The target was the SCP2 domain-containing protein from Archaea.

Target sequence: MSRLARPMIQFYTKEFFEELARRLNADAEWGKAMSSKTFRMVCSASDKKRSFLIAVAQGKVATSEASAETKADYHFEGRYESWVSLCKGEVEMERLIQQGKIRLAGSMSDVMGLMGPLNRIVLTARSFPKEF

Starting binder sequence: LKDLKPGIYPLSLSFGDAEQEVEVKSLKDALKSVKFFAKENAKVDIEGIIRDKDGIVVFRVNYRPEKKVFEILDADGNVLKTLPAN

Predicted complex (target, then binder):
């Protein structure tokens, strides 16, 4: 059985979102808080043309490749560097939206109520090693 | 001040070089949205346009930092209500 160096997860790739989902699904506090929540959101790094669906079904998280036109309840679109700043802890999600650096589509009242869950997703993304 | 009929309405927002398009269910929601964006744009005019399902402007909701107010306007730009801003 060979020992291979594991490649570093690259930020905003399929592998990154798969690890994010794995960690959220292993988070018991997330599971309890989100057990009754079902929604879909698309996150897009528009300048890199990378889009990913995050689907939450009764708290269970699944991710997949998507496009900016993929049907979802919410869309969050920004330049890659804005997402990098978010993941590095240099800025919070709410502020990026307020500054227009992340564009939001969907119910404004829903998204305002989802800031807690969104912040937990961001904290989980910050918690594992990746390369920018 | 008569609110929107029940439904989901696009609210198109512009402030500086930025734009957002969100969904709102009432003038109260639209005002909360404009207030949300004003927090990080304290010295920038924010203009919000609410359209019905046919694309017709039905209300406008603005932040005017020089006057320190939020404004709700009709489709023609007549001020219907003014609220103080901090």
């Amino acid at each position: 059985m060979s020992r291979l160096a594991r490649p570093m997860i690259q930020f905003y790739t399929k592998e990154f979102f798969e690890e994010l989902a794995r960690r959220l699904n292993a988070d018991a506090e997330w599971g309890k808080a989100m057990s009754s929540k079902t929604f879909r959101m698309v996150c897009s790094a528009s300048d890199k043309k990378r889009s990913f669906l995050i689907a939450v079904a009764q708290g269970k998280v699944a991710t997949s490749e998507a496009s900016a036109e993929t049907k979802a309840d919410y869309h969050f679109e920004g330049r890659y560097e804005s997402w990098v700043s978010l993941c590095k802890g240099e800025v919070e999600m709410e502020r990026l939206i307020q500054q227009g650096k992340i564009r939001l589509a969907g119910s404004m009242s829903d998204v305002m109520g989802l800031m807690g869950p969104l912040n937990r997703i961001v904290l989980t993304a910050r918690s594992f090693p990746k390369e920018f | 001040l008569k609110d929107l009929k029940p439904g989901i309405y696009p609210l198109s927002l512009s402030f500086g070089d930025a734009e957002q398009e969100v969904e709102v269910k009432s003038l109260k929601d639209a005002l909360k949205s404009v207030k949300f964006f004003a927090k990080e744009n304290a010295k920038v005019d924010i203009e919000g346009i609410i359209r019905d399902k046919d694309g017709i402007v039905v209300f406008r909701v603005n932040y005017r930092p020089e006057k320190k107010v939020f404004e709700i306007l009709d489709a023609d730009g007549n001020v219907l209500k003014t609220l103080p801003a901090n």

All structures and binding outcomes here were predicted by computer, and none was measured.

## Design 1: Leu83

Following mutation of binder leucine 83 to valine, the design was predicted to bind about as strongly as before. Neither side chain on this strand made steady contact with the target, which probably explains the tolerance. The starting binder remained the parent sequence.

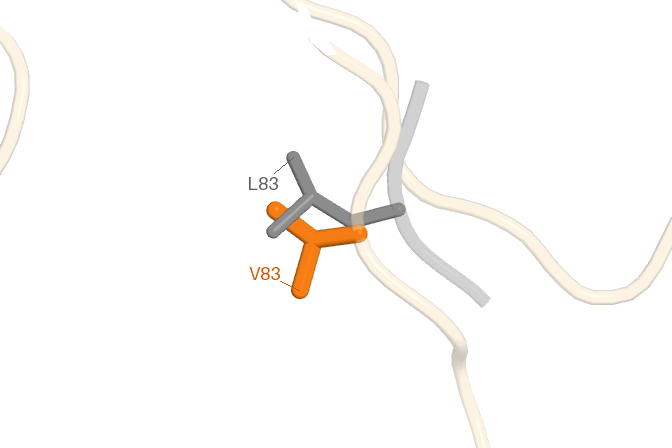
Leucine 83 to valine, with the old side chain gray, the new one orange, and no target residue (blue in other close-ups) near enough to draw. These views use one predicted model apiece and draw its polar contacts as dashes; the description keeps to bonds found in a majority of the models.

## Design 2: Asp29

Mutating binder aspartate 29 to threonine gave a design predicted to bind more loosely than the parent sequence. In the first helix, aspartate had grazed target Ser109, while threonine grazed Ser109 and Met108. Binder Phe37 stopped packing against target Met108, which may have contributed. The mutation was dropped.

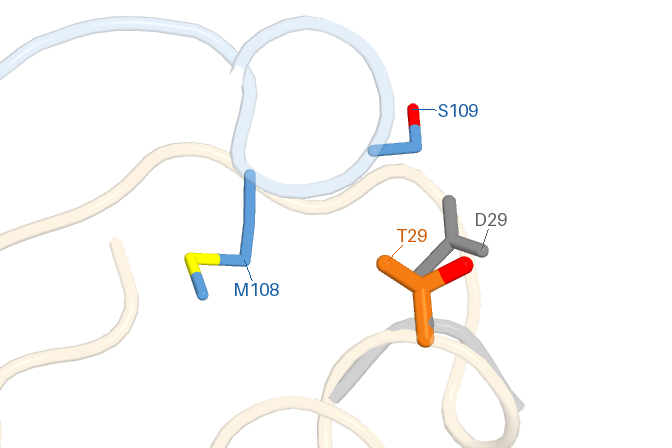
Aspartate 29 to threonine, with target Met108 and Ser109.

## Design 3: Ala18, Asp29, Ser33

For predicted binding, mutating binder alanine 18 to glutamine, aspartate 29 to asparagine and serine 33 to aspartate was very detrimental. The first two positions stayed at the margin of the interface, while Asp33 pressed against target Met108, which serine had only brushed. Binder Gln20 lost its hydrogen bonds to the backbone of target Ile97, Ile102 and Leu104. A charge beside methionine may have disturbed the fit, but no mutation could be singled out, and none was kept.

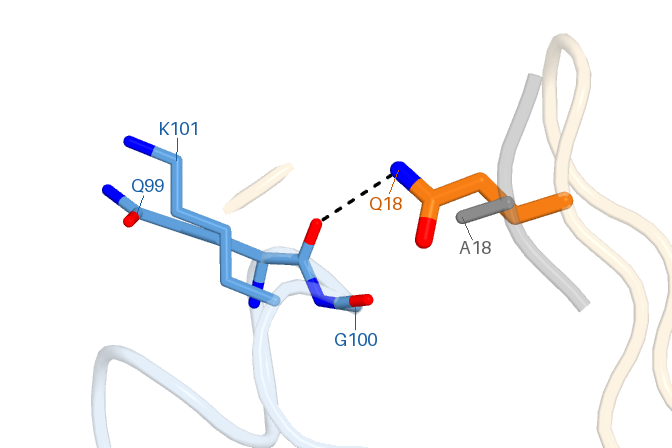
Alanine 18 to glutamine, with target Gln99, Gly100 and Lys101.

## Design 4: Glu40

Binder glutamate 40 to proline came out as strongly unfavorable for predicted binding. Glutamate had lain against target Arg95 and Gln98, forming a salt bridge with the arginine; proline retained only the Gln98 contact. Its rigid ring and missing amide hydrogen may have distorted the end of the binder helix. It was discarded.

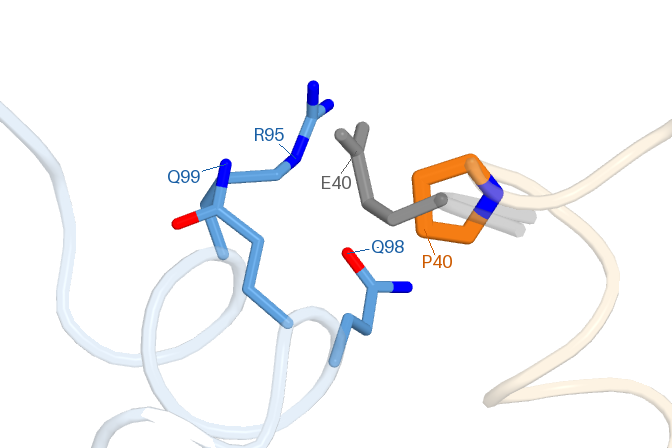
Glutamate 40 to proline, with target Arg95, Gln98 and Gln99.

## Design 5: Glu21, Ser33, Glu40

The computed effect of mutating binder glutamate 21 to threonine, serine 33 to tryptophan and glutamate 40 to aspartate was strongly negative. Position 21 stayed peripheral, and Asp40 preserved the salt bridge. Trp33 reached target Leu104, Met108 and Val111, but binder Val22 and Phe36 lost their packing against Met108, and binder Glu23 its backbone hydrogen bond to it. The large indole may have crowded them out, although it was not tested alone. The parent sequence stood.

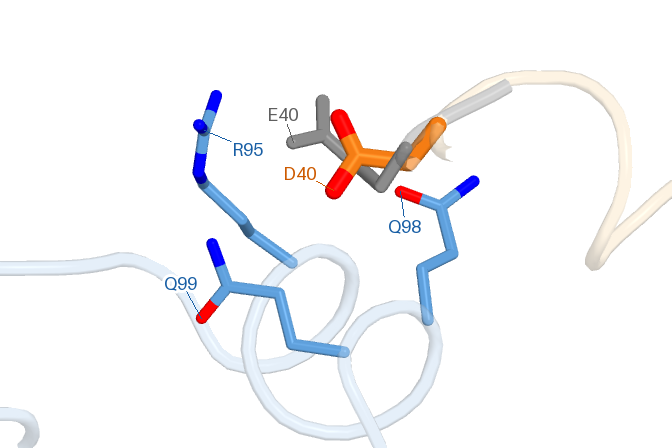
Glutamate 40 to aspartate, with target Arg95, Gln98 and Gln99.

## Design 6: Ser33

After mutation of binder serine 33 to threonine, the design was predicted to bind more strongly. Threonine packed against target Met108, where serine had scarcely reached. Its extra methyl group probably filled a small gap without adding charge or much bulk. This became the parent sequence.

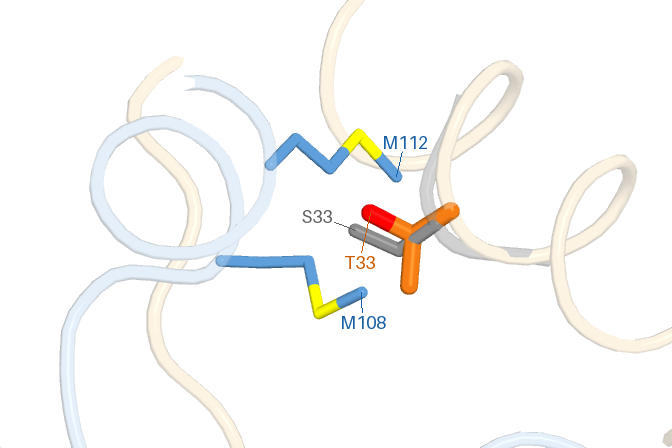
Serine 33 to threonine, with target Met108 and Met112.

## Design 7: Glu40

Binder glutamate 40 to alanine was essentially indistinguishable from the parent sequence in predicted binding. Alanine still rested against target Gln98 but lost contact with Arg95. The salt bridge therefore seemed dispensable, and its loss was unlikely to explain the proline result. Glutamate was retained.

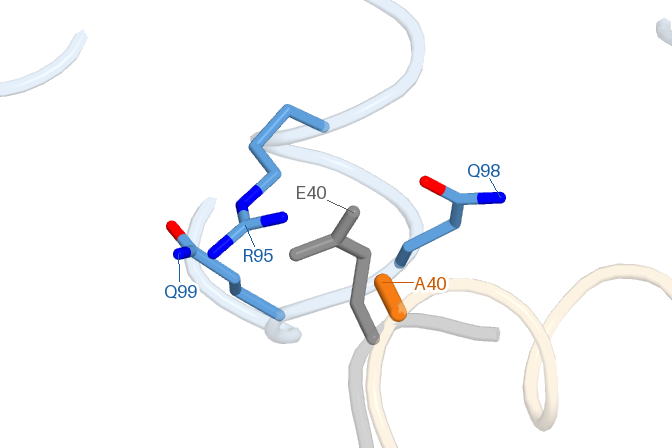
Glutamate 40 to alanine, with target Arg95, Gln98 and Gln99.

## Design 8: Glu40

For computed binding, binder glutamate 40 to isoleucine was highly detrimental. Isoleucine left target Arg95 and lay against Glu94 and Gln98, while binder Phe15 gained contact with target Gln98. Since alanine was tolerated, branching close to the backbone may have forced a poorer fit. The mutation was not kept.

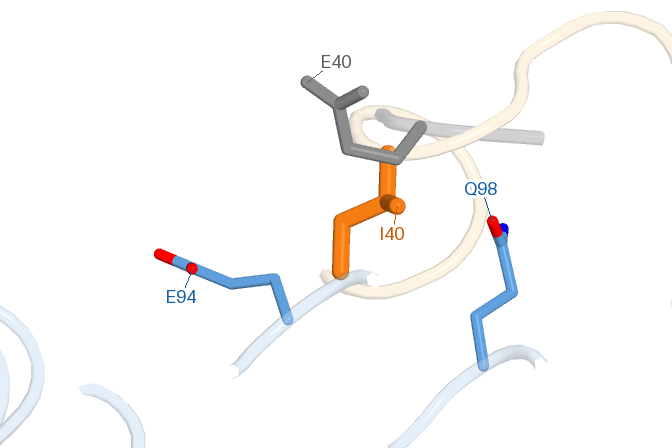
Glutamate 40 to isoleucine, with target Glu94 and Gln98 and the old binder laid onto the new pose.

## Design 9: Asp29

Binder aspartate 29 to asparagine registered as unfavorable for predicted binding and was dropped. Both residues only skimmed target Ser109, so the contacts did not explain the decline. Together with the threonine result, it suggested that a negative charge was useful here.

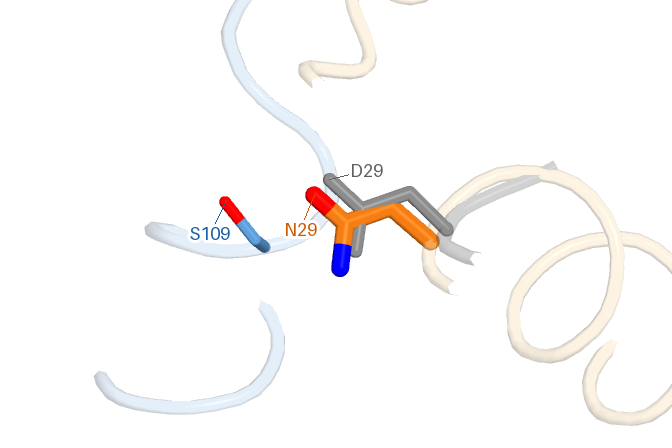
Aspartate 29 to asparagine, with target Ser109.

## Design 10: Glu21, Phe36, Phe37

The modelled effect on binding of mutating binder glutamate 21 to aspartate, phenylalanine 36 to tyrosine and phenylalanine 37 to histidine was sharply negative. Both phenylalanines had packed against target Ile97, Gln98 and Met108. Tyr36 hydrogen-bonded to target Glu94 but left Ile97 and Met108, and His37 made only glancing contact. Binder Glu23 also lost its backbone bond to target Met108. New salt bridges from binder Asp21 and Glu19 to target Arg103 apparently could not offset the lost hydrophobic packing. The set was discarded.

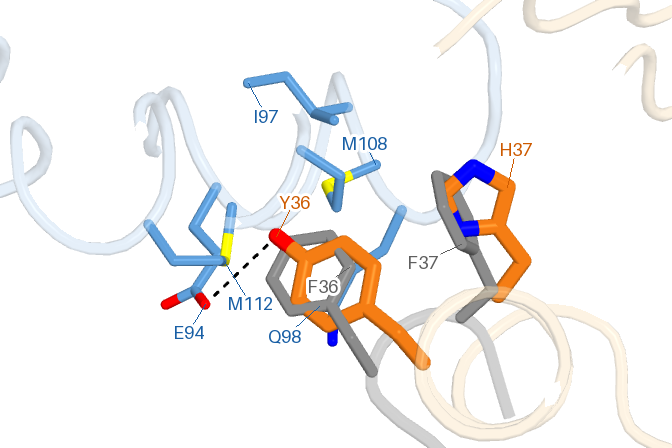
Phenylalanine 36 to tyrosine and phenylalanine 37 to histidine, with target Glu94, Ile97, Gln98, Met108 and Met112.

## Design 11: Phe15, Glu23, Glu40

With binder phenylalanine 15 mutated to tryptophan, glutamate 23 to alanine and glutamate 40 to lysine, predicted binding was much weaker. Trp15 settled against target Gly100. Ala23 kept the backbone bonds to target Gly106 and Met108 but no longer packed against Gly106. Lys40 traded the salt bridge for a backbone hydrogen bond with target Arg95, bringing like charges together. Any of these could have contributed, and none was carried forward.

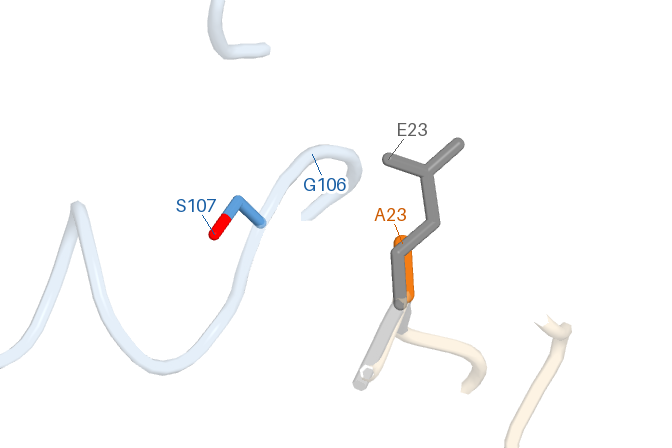
Glutamate 23 to alanine, with target Gly106 and Ser107.

## Design 12: Phe15, Glu21, Asp29

Mutating binder phenylalanine 15 to tyrosine, glutamate 21 to asparagine and aspartate 29 to glutamate gave tighter predicted binding than the parent sequence. Where phenylalanine had made little contact, Tyr15 hydrogen-bonded to the backbone of target Gln98 and Gly100, presumably through its hydroxyl. The longer Glu29 reached target Ser109, bonding to its side chain and backbone. Asn21 stayed peripheral, and binder Glu19 gained a salt bridge to target Arg103. The credit could not be divided, and all three mutations entered the parent sequence.

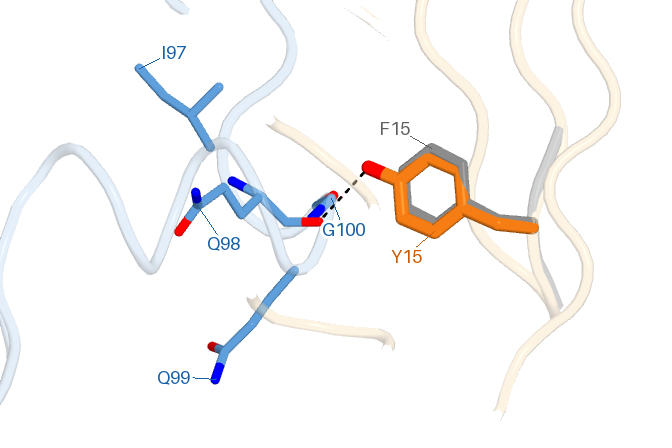
Phenylalanine 15 to tyrosine, with target Ile97, Gln98, Gln99 and Gly100.

## Design 13: Glu19, Glu29, Glu40

For predicted binding, mutating binder glutamates 19, 29 and 40 to aspartate was neutral. The shorter Asp19 and Asp29 lost their bonds to target Arg103 and Ser109, respectively. Asp40 kept the salt bridge to target Arg95 and added a hydrogen bond to Gln99, while binder Lys25 paired with target Asp110. Either gains offset losses or these polar contacts mattered little. The glutamates stayed.

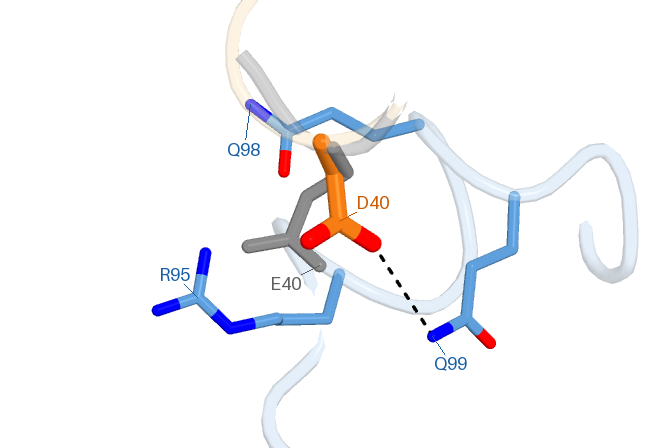
Glutamate 40 to aspartate, with target Arg95, Gln98 and Gln99.

## Design 14: Phe36

Binder phenylalanine 36 to glutamine was scored as very unfavorable for predicted binding. The ring had spanned target Glu94, Ile97, Gln98, Met108 and Met112; with glutamine, the binder could not be placed reliably on the target. A flexible, polar side chain probably could not replace this hydrophobic anchor. Phenylalanine was retained.

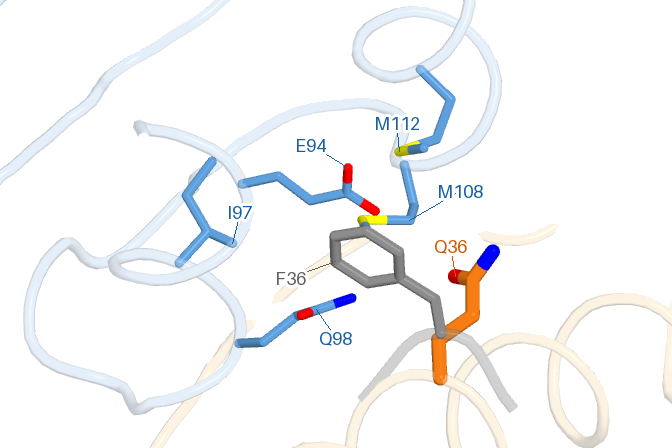
Phenylalanine 36 to glutamine, with target Glu94, Ile97, Gln98, Met108 and Met112.

## Design 15: Tyr15

The predicted effect of binder tyrosine 15 to glutamate on binding was strongly negative. Glutamate made no lasting target contact, binder Gln20 lost its bonds to target Ile102 and Leu104, and binder Glu19 parted from target Arg103. A new salt bridge between binder Lys25 and target Asp110 did not compensate. The aromatic ring may have supported the neighboring strand, and a carboxylate could not replace its hydroxyl as a hydrogen-bond donor. Tyrosine stayed.

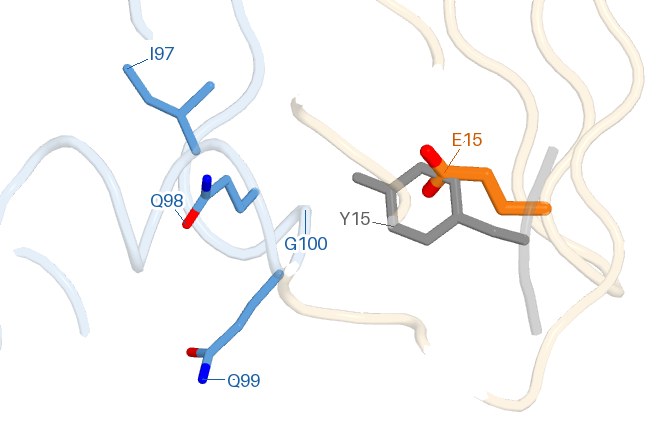
Tyrosine 15 to glutamate, with target Ile97, Gln98, Gln99 and Gly100.

## Design 16: Glu40

Following mutation of binder glutamate 40 to glycine, predicted binding was about as strong as before. A backbone hydrogen bond with target Arg95 replaced the side-chain contacts. Binder Tyr15, Glu19 and Glu29 lost bonds to target Gly100, Arg103 and the Ser109 backbone, respectively, suggesting that these were not essential. The parent sequence was unchanged.

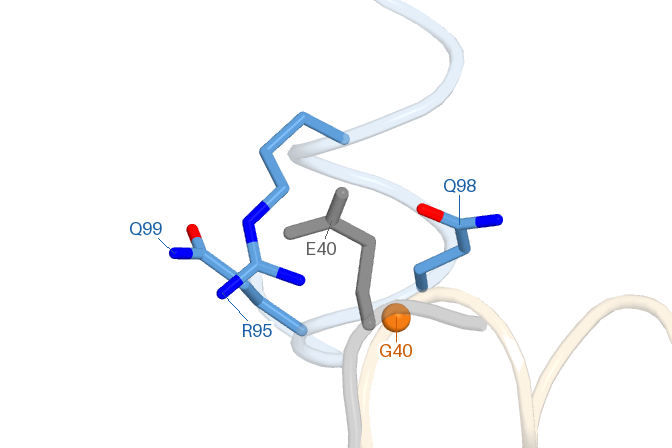
Glutamate 40 to glycine, with target Arg95, Gln98 and Gln99.

## Design 17: Val22

Binder valine 22 to alanine gave looser predicted binding than the parent sequence. Valine had packed against target Leu104 and Met108, whereas alanine reached only Met108, probably leaving a hydrophobic gap. Binder Glu19 and Glu29 also lost their bonds to target Arg103 and Ser109. Valine was kept.

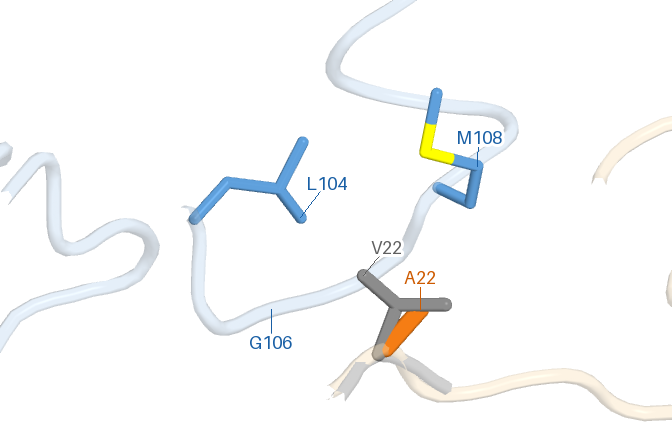
Valine 22 to alanine, with target Leu104, Gly106 and Met108.

## What the predictions favored

The best was design 12, carrying binder Tyr15, Asn21, Glu29 and Thr33. Its interface was modelled with confidence, and its predicted binding was far stronger than that of the starting binder.

Final binder sequence: LKDLKPGIYPLSLSYGDAEQNVEVKSLKEALKTVKFFAKENAKVDIEGIIRDKDGIVVFRVNYRPEKKVFEILDADGNVLKTLPAN

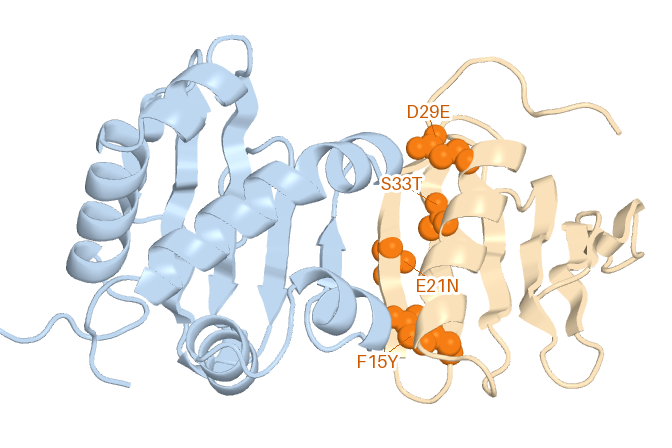
The final complex, with the target pale blue, the binder pale orange and side chains that differ from the start as orange spheres.

The predictions favored covering target Ile97, Leu104, Met108 and Met112 with hydrophobic binder residues: Phe36 above all, alongside Phe37 and Val22, with a small, uncharged threonine at position 33. Around this patch, the best design engaged the target's backbone through binder Tyr15, Gln20, Asn41 and the main chain of Glu23. The predictions also favored an acidic residue at binder position 29, while salt bridges to target Arg95 and Arg103 appeared optional.

They disfavored glutamine at binder position 36, glutamate at 15, alanine at 22, and proline or isoleucine at 40, where alanine and glycine were tolerated. Tryptophan or aspartate at 33, histidine at 37 and lysine at 40 were suspect but seen only in combinations. Overall, the predictions favored preserving the packing around target Met108 and the backbone hydrogen bonds over adding new contacts at their expense.